# A nanobody against the acidic loop and helical face of a DUF1871 protein

The chosen site on this bacterial DUF1871 domain-containing protein posed a problem of mixed chemistry. Acidic side chains, costly to bury without polar partners, lay beside methionines, leucines and tyrosines. A binder had to accommodate both kinds of surface at once.

Target sequence: MANVEAVQAILRRWDPMDLAPGEFAPADEYDSYAPQIVSLVAQGCSVEQIFDHLQRLRSGMVCMRENPKHDKEIAGEIIATLRGDLGMDFNPSVSQ

Starting nanobody: EVQLVESGGGLVQAGGSLRLSCVASGITIKNDPMAWYRQPPGNERDWVATIMPSSTYYADSVKGRFTVSRDNAKNTLYLQMNSLEPEDTATYYCWDHLNFIWGQGTLVTVSS

This is the structural model for those sequences.
């Protein structure tokens, strides 16, 4: 299961422009944002830092209303999804 | 050095056309979400158009008159502006939404 693909699926549900990707717009409209987010999580970014990143992305989009509750939920989902996988595949605490 | 440089602005009569260019250097914009914004004199910066990997989107005020496009071989974003109106007078900015980079802006003045 590729981390980029997992984040792409989450970003389609994030849908900050209300495009309904895969239904009323191409499914891939937000896919290009995923690799950078995966990299940020791999660098150790917190849920709050991912949330800040999503807010920054939203603010650069078409005059969309702020939605910090949704952005925080999505950031939490991204972290939970990737760190579940990262915890299984990556062992930074095994320095012992 | 990473930068976006706009050009093509100038003075044009109402009903006329201009094409703005935004040349990227230091990054490749091929699949980046990119946008044009404009700031009318004394006002806030307003969204004009967005180009995504597969689609384009426009503000209602410019829909049908403006077309955003890109030429990947030239690493350049374009804004074709037709049927210009005095209310289109503004400084136009190019924006790379993925990398959070603004251009310096190019002034468009539309006279009656």
């Amino acid at each position: 299961m590729a981390n980029v693909e997992a984040v792409q699926a989450i970003l389609r549900r994030w849908d900050p422009m209300d495009l309904a990707p895969g239904e009323f717009a191409p499914a891939d409209e937000y896919d290009s944002y995923a690799p950078q987010i995966v990299s940020l999580v791999a660098q150790g970014c917190s849920v709050e830092q991912i949330f800040d990143h999503l807010q920054r992305l939203r603010s650069g989009m078409v005059c969309m209303r702020e939605n910090p509750k949704h952005d925080k939920e999505i950031a939490g989902e991204i972290i939970a999804t990737l760190r579940g996988d990262l915890g299984m595949d990556f062992n930074p605490s095994v320095s012992q | 050095e990473v930068q976006l440089v706009e050009s093509g602005g100038g003075l044009v009569q109402a009903g006329g056309s201009l094409r703005l260019s935004c040349v990227a250097s230091g990054i490749t914009i091929k699949n980046d979400p990119m946008a044009w914004y404009r700031q009318p004199p004394g006002n806030e910066r307003d969204w004009v158009a967005t180009i995504m990997p597969s689609s384009t989107y426009y503000a209602d005020s410019v829909k049908g008159r403006f077309t955003v496009s890109r030429d990947n071989a030239k690493n350049t974003l374009y804004l074709q502006m037709n049927s210009l109106e005095p209310e289109d007078t503004a400084t136009y900015y190019c924006w790379d939404h993925l990398n959070f980079i603004w251009g310096q802006g190019t002034l468009v003045t539309v006279s009656s």

Residues are numbered sequentially along each chain, not by an antibody scheme. Every structure and effect described here was computed, and none was measured.

At the outset, the binder's CDR2 lay against the target's M17, L19, P26 and acidic pair D28 and E29. CDR3 met the helical face around target Y33, R56, L57 and G60, while framework W47 rested on target V62. All swaps were in the binder, each set made on the best design so far.

## CDR3 and the helical face

Predicted binding after Y57F in CDR2 and F100Y in CDR3 was worse than that of the starting design. Y57 had packed against target M17 and L19, and F100 against target H53, R56 and L57. One ring lost a hydroxyl and the other gained one, but no reliable pose emerged to show which mattered.

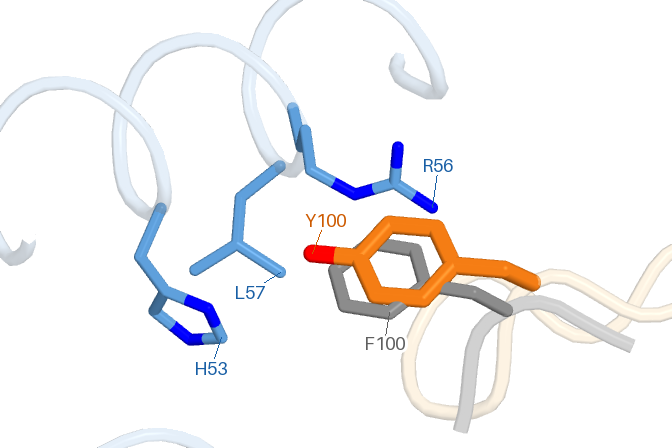
F100Y beside target H53, R56 and L57, with the old side chain gray, the new one orange and the target blue. Only one of the repeated predictions is pictured each time, with dashes for its possible hydrogen bonds; the text follows the consensus of the predictions, so the two can differ.

Between the starting design and one carrying Y57F and H97L, the better predicted binder was the starting design. H97 had hydrogen-bonded to target Y33 and the backbone of L57, which a leucine side chain cannot do. That was a plausible cost, although the new pose was uncertain.

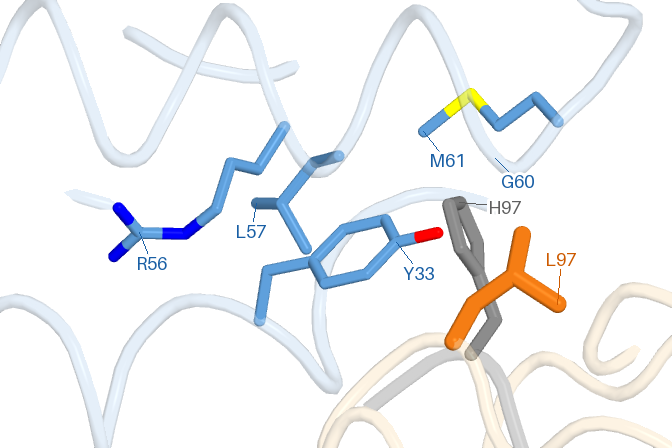
H97L among target Y33, L57, G60 and M61.

For H97W with F100Y, the prediction was reduced binding. The complex could not be modelled with confidence. Tryptophan may have been too bulky for the space H97 had occupied between target Y33, L57, G60 and M61.

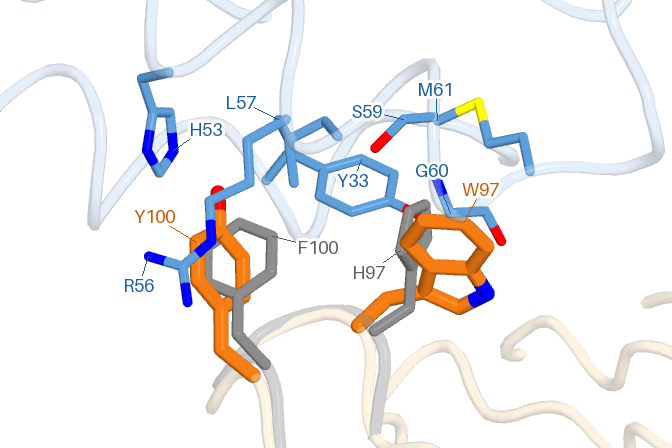
H97W and F100Y laid onto the earlier pose, near target Y33, R56, L57 and G60.

When H97Q and F100L were introduced, the computed verdict was improved binding. Q97 packed against target G60 and M61 without the histidine's hydrogen bonds, and L100 kept only R56. Nearby, binder W95 gained packing on G60 and a hydrogen bond to its backbone, so slimmer side chains may have let CDR3 settle differently. Both swaps were carried forward.

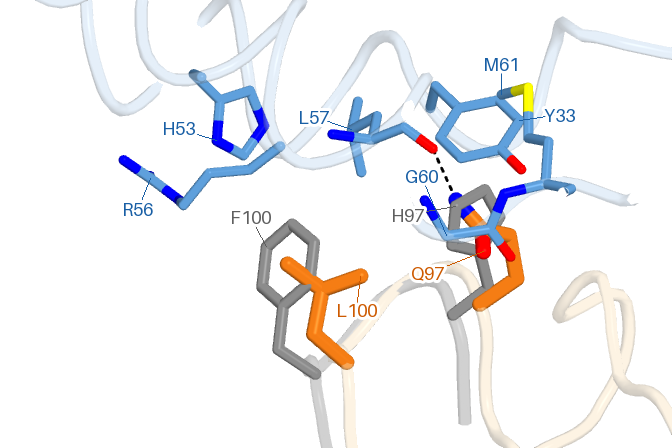
H97Q and F100L beside target Y33, R56, G60 and M61.

Following Y57Q, Q97M and L100Q, the target was predicted to be bound far more weakly than by the best design so far. No dependable pose resulted. Polar amides had replaced the groups resting on target L19 and R56, perhaps sacrificing nonpolar contact, while position 97 lost its amide.

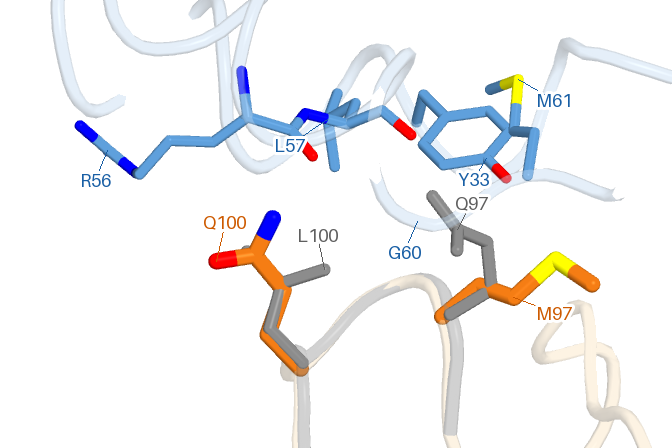
Q97M and L100Q laid onto the earlier pose, near target R56, G60 and M61.

## CDR1, CDR2 and the acidic pair

According to the prediction, a design with P53S, T56A and L100F bound better than the best design so far. P53 had only grazed the target, whereas S53 packed against target D28 and E29 and hydrogen-bonded to both. The backbones of binder S54 and S55 also bonded to E29, suggesting that removing proline let the loop present its amides to the acid. A56, like T56, made no lasting contact. F100 regained target L57, although W95 lost its bond to G60 and Q97 its contact with M61. All three swaps were kept.

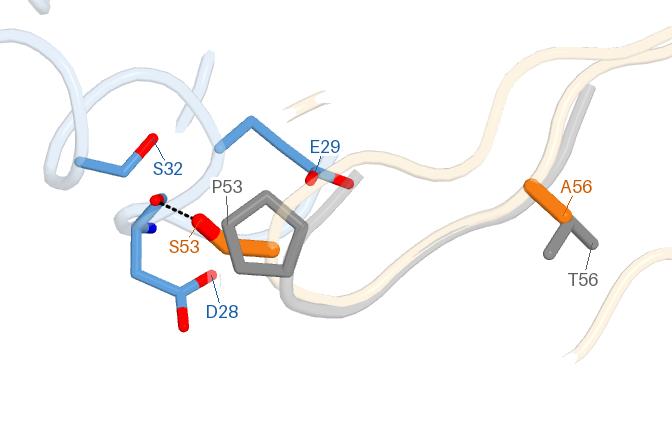
P53S and T56A, shown with target D28, E29 and S32.

Binding after P33N, S53K and F100H was predicted to be far worse than that of the best design so far, and the pose was unresolved. The swaps removed CDR1's proline from target Y33, the serine from the acidic pair and the phenyl ring from target R56 and L57. Any of these could have been responsible.

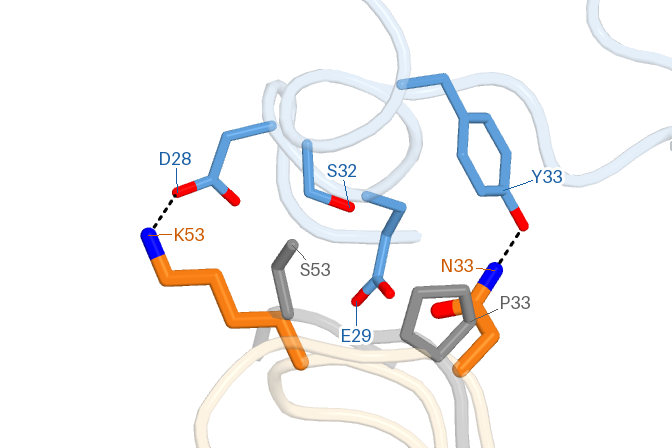
S53K and P33N near target D28, E29 and Y33.

Of the best design so far and one with P33R and S55G, the former was by far the better predicted binder. No credible pose was found. Arginine may have crowded target Y33, where the compact proline had fitted, and glycine may have loosened the turn whose serine had bonded to target E29.

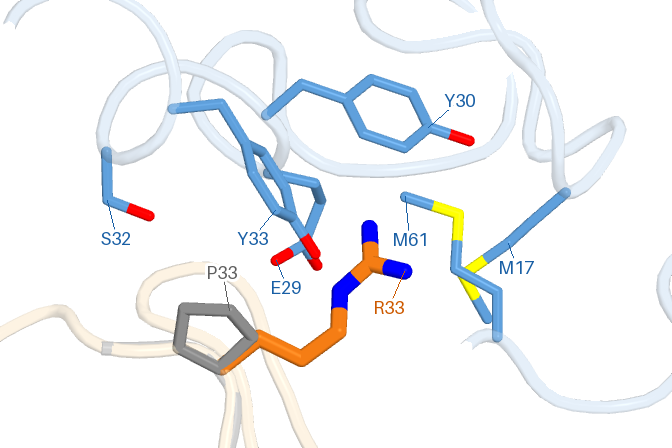
P33R laid onto the earlier pose, near target E29, Y30 and Y33.

S54V, Q97K and F100Y together drew a prediction of greatly reduced binding, with no trustworthy pose. Valine could not reproduce the hydrogen bond from S54 to target D28. By this stage Q97 was bonding to target Y33 and the L57 backbone, a partly enclosed spot that might not accept lysine's charge.

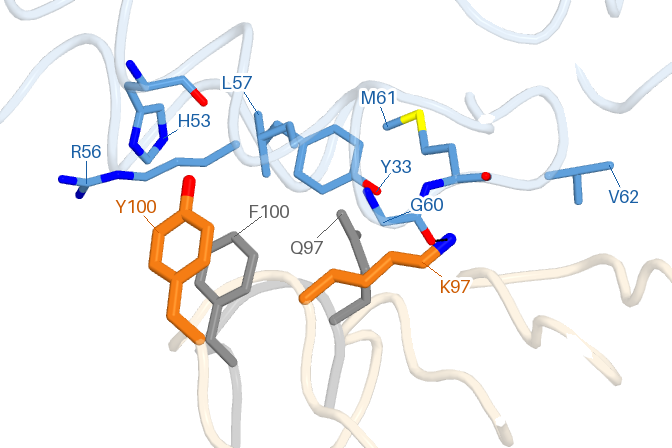
Q97K and F100Y near target Y33, R56, L57 and G60.

With N31R and S55A introduced, the predicted verdict was an improvement. R31 in CDR1 kept the backbone hydrogen bond to target S32 and added a salt bridge to D28. A55 gave up the serine's side-chain bond to target E29 but kept the backbone one and packed against P26, while binder Y57 gained contact with E29. Charge pairing and a methyl against a proline ring both made chemical sense, though their shares could not be separated. Both swaps were carried forward.

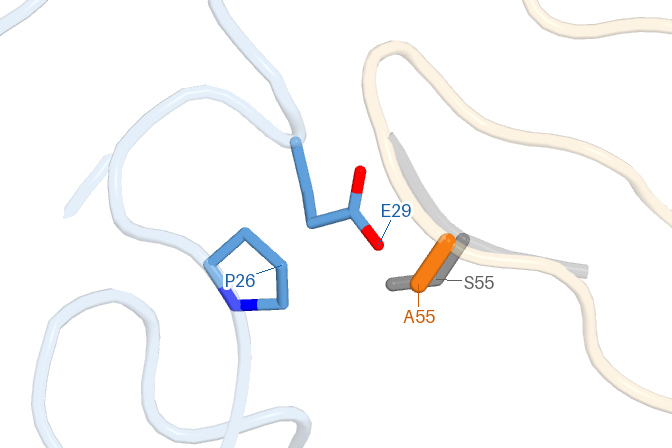
S55A beside target P26 and E29.

Following S53G, S54E and F100R, binding was expected to be far weaker than for the best design so far. The pose was uncertain, but charge offered a possible reason: glutamate replaced a serine bonded to target D28, and arginine replaced a ring lying on target R56. Glycine also removed the hydroxyl at 53.

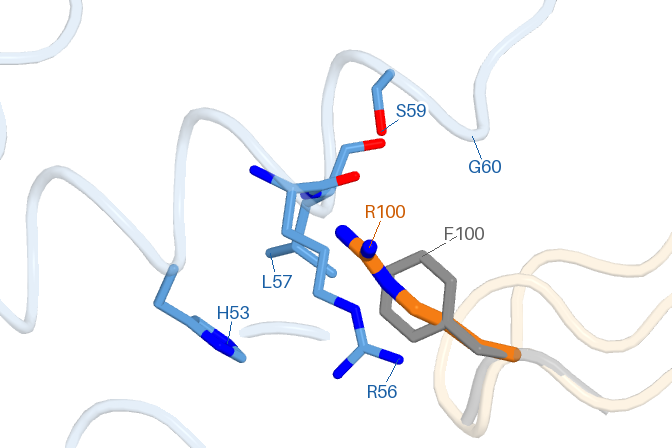
F100R laid onto the earlier pose, near target H53, R56 and L57.

## The loops around target D28 and Y33

The design with R31N, D32N and Q97E was predicted to bind worse than the best design so far. N31 lost the salt bridge to target D28, and N32, like D32, hardly reached target S32. E97 still bonded to target Y33 but not to the L57 backbone, consistent with a carboxylate having no hydrogen to donate. Binder L98 and N99 also lost their contacts with target Q36.

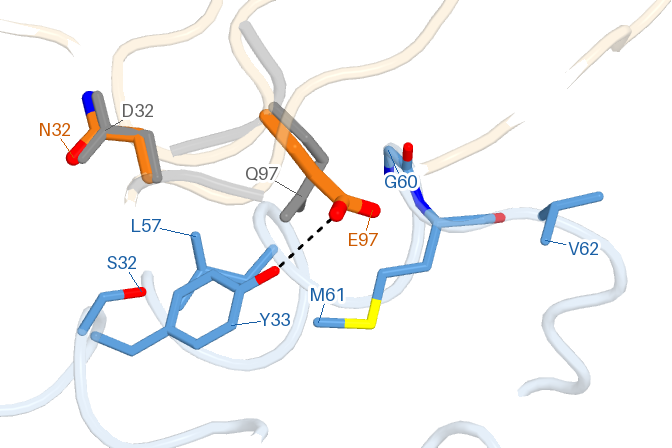
Q97E and D32N near target S32, Y33, L57 and G60.

Modelled binding after R31D and L98G was far worse than that of the best design so far. With no firm pose, the likely costs were an acid facing target D28 and the loss of the leucine that had covered target Y33 and Q36.

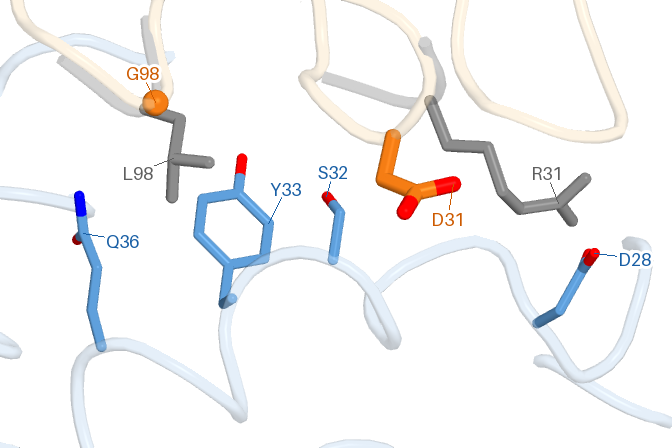
L98G and R31D laid onto the earlier pose, near target D28, Y33 and Q36.

Set against a design with R31N and S53K, the best design so far was the better predicted binder. The salt bridge to target D28 moved from position 31 to K53, but the serine's hydrogen bonds to the backbone of D28 and E29 disappeared. A positive charge there apparently did not replace the combination of arginine and serine.

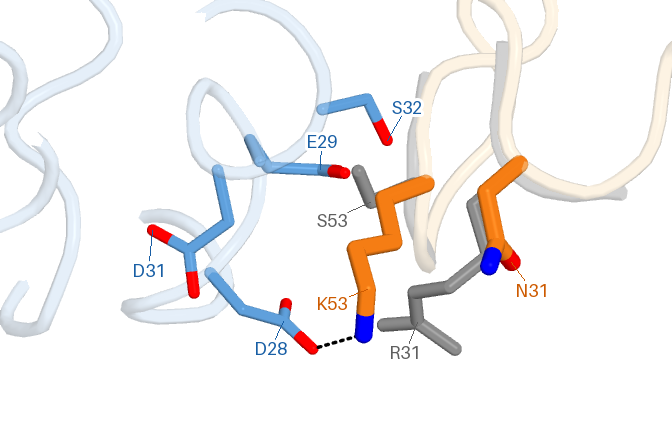
S53K and R31N beside target D28, E29 and S32.

For A55S with Y57H, the prediction was sharply reduced binding. S55 regained its side-chain bond to target E29 but left P26. H57 touched only target M17, whereas tyrosine had packed on L19 and E29 and hydrogen-bonded to E29. Binder M52 and S53 also lost contacts with the acidic pair, and gains at S54, W95 and L98 evidently did not compensate.

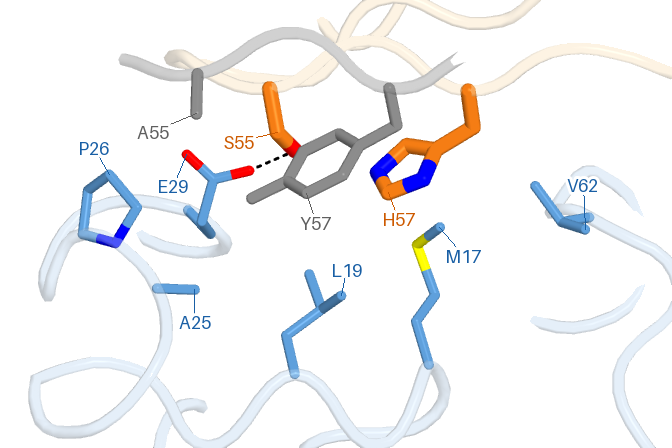
Y57H and A55S near target M17, L19, P26 and E29.

Once S54T, L98V and F100Y were introduced, the computed verdict was severely impaired binding. No convincing pose was available to explain it. Branching next to the backbone may have disturbed the fit of position 54 at target D28, or of 98 at target Y33 and Q36.

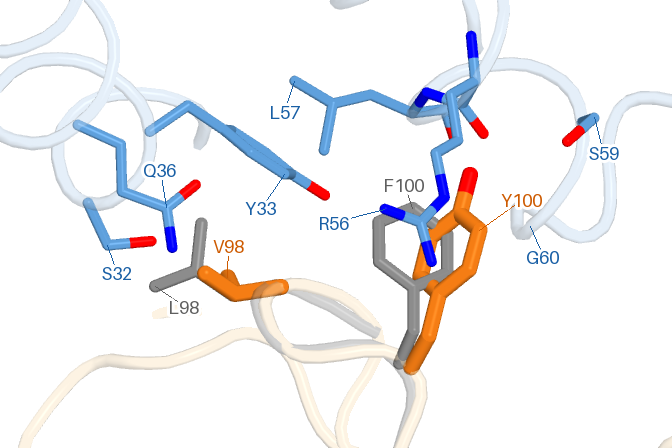
F100Y and L98V laid onto the earlier pose, near target Y33, Q36, R56 and L57.

Following T50Y and A55Q in CDR2, the target was predicted to be bound far less well than by the best design so far. T50 had merely brushed target V62, while Y50 reached M17 and hydrogen-bonded to Y33. Q55 kept the alanine's contacts and added packing on target E29. Although binder W95 gained packing on G60, Y57, Q97 and L98 lost theirs on E29, G60 and Q36, respectively. The added bulk may have displaced the neighbors.

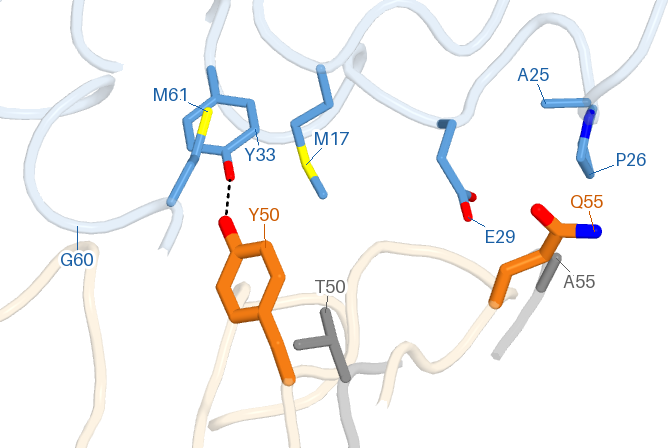
A55Q and T50Y near target M17, P26, E29 and Y33.

According to the prediction, a design with S53P, A55S and Q97A bound far worse than the best design so far, and its pose was indeterminate. Proline lacked the hydroxyl and backbone NH that S53 had offered the acidic pair. Alanine at 97 could not bridge target Y33 and L57.

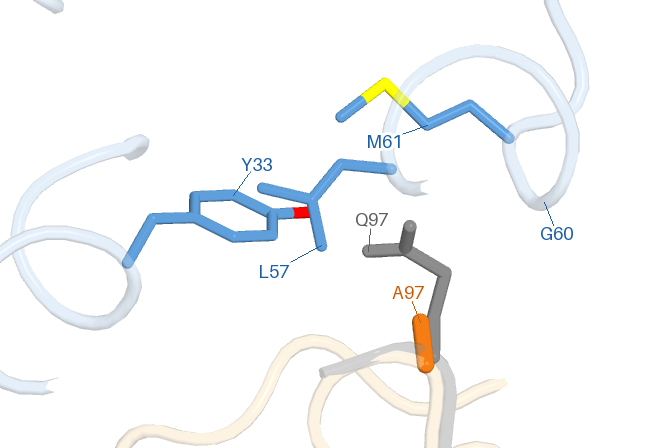
Q97A laid onto the earlier pose, near target Y33, L57 and G60.

## The interface as a whole

The best design overall carried N31R, P53S, S55A, T56A and H97Q, with F100 restored. It was predicted to bind far better than the starting design, through a confidently modelled interface.

Final nanobody: EVQLVESGGGLVQAGGSLRLSCVASGITIKRDPMAWYRQPPGNERDWVATIMSSAAYYADSVKGRFTVSRDNAKNTLYLQMNSLEPEDTATYYCWDQLNFIWGQGTLVTVSS

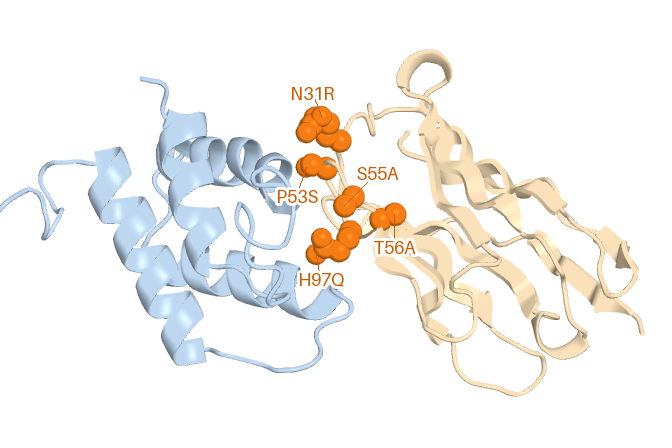
The final complex, with the target pale blue, the binder pale orange and the changed side chains as orange spheres.

Because swaps always came in groups, the preferences of single positions remained inferences. At the target's acidic pair, the predictions favored an arginine at binder 31 to meet D28, and a compact S53–S54–A55 turn offering hydroxyls and backbone amides to D28 and E29 while covering P26. M52 and Y57 extended this patch toward target M17 and L19.

On the helical face, they favored P33 and L98 against target Y33, with a neutral amide at 97 that could both donate and accept hydrogen bonds. Position 100 suited a nonpolar side chain, finally phenylalanine, over target R56 and L57. Binder W47, W95 and N99 held target V62, G60 and Q36, respectively.

The predictions disfavored designs that brought acids near target D28, put charges at binder 97 or polar groups at 100, enlarged positions 33, 50 or 53–55, or replaced Y57 or L98.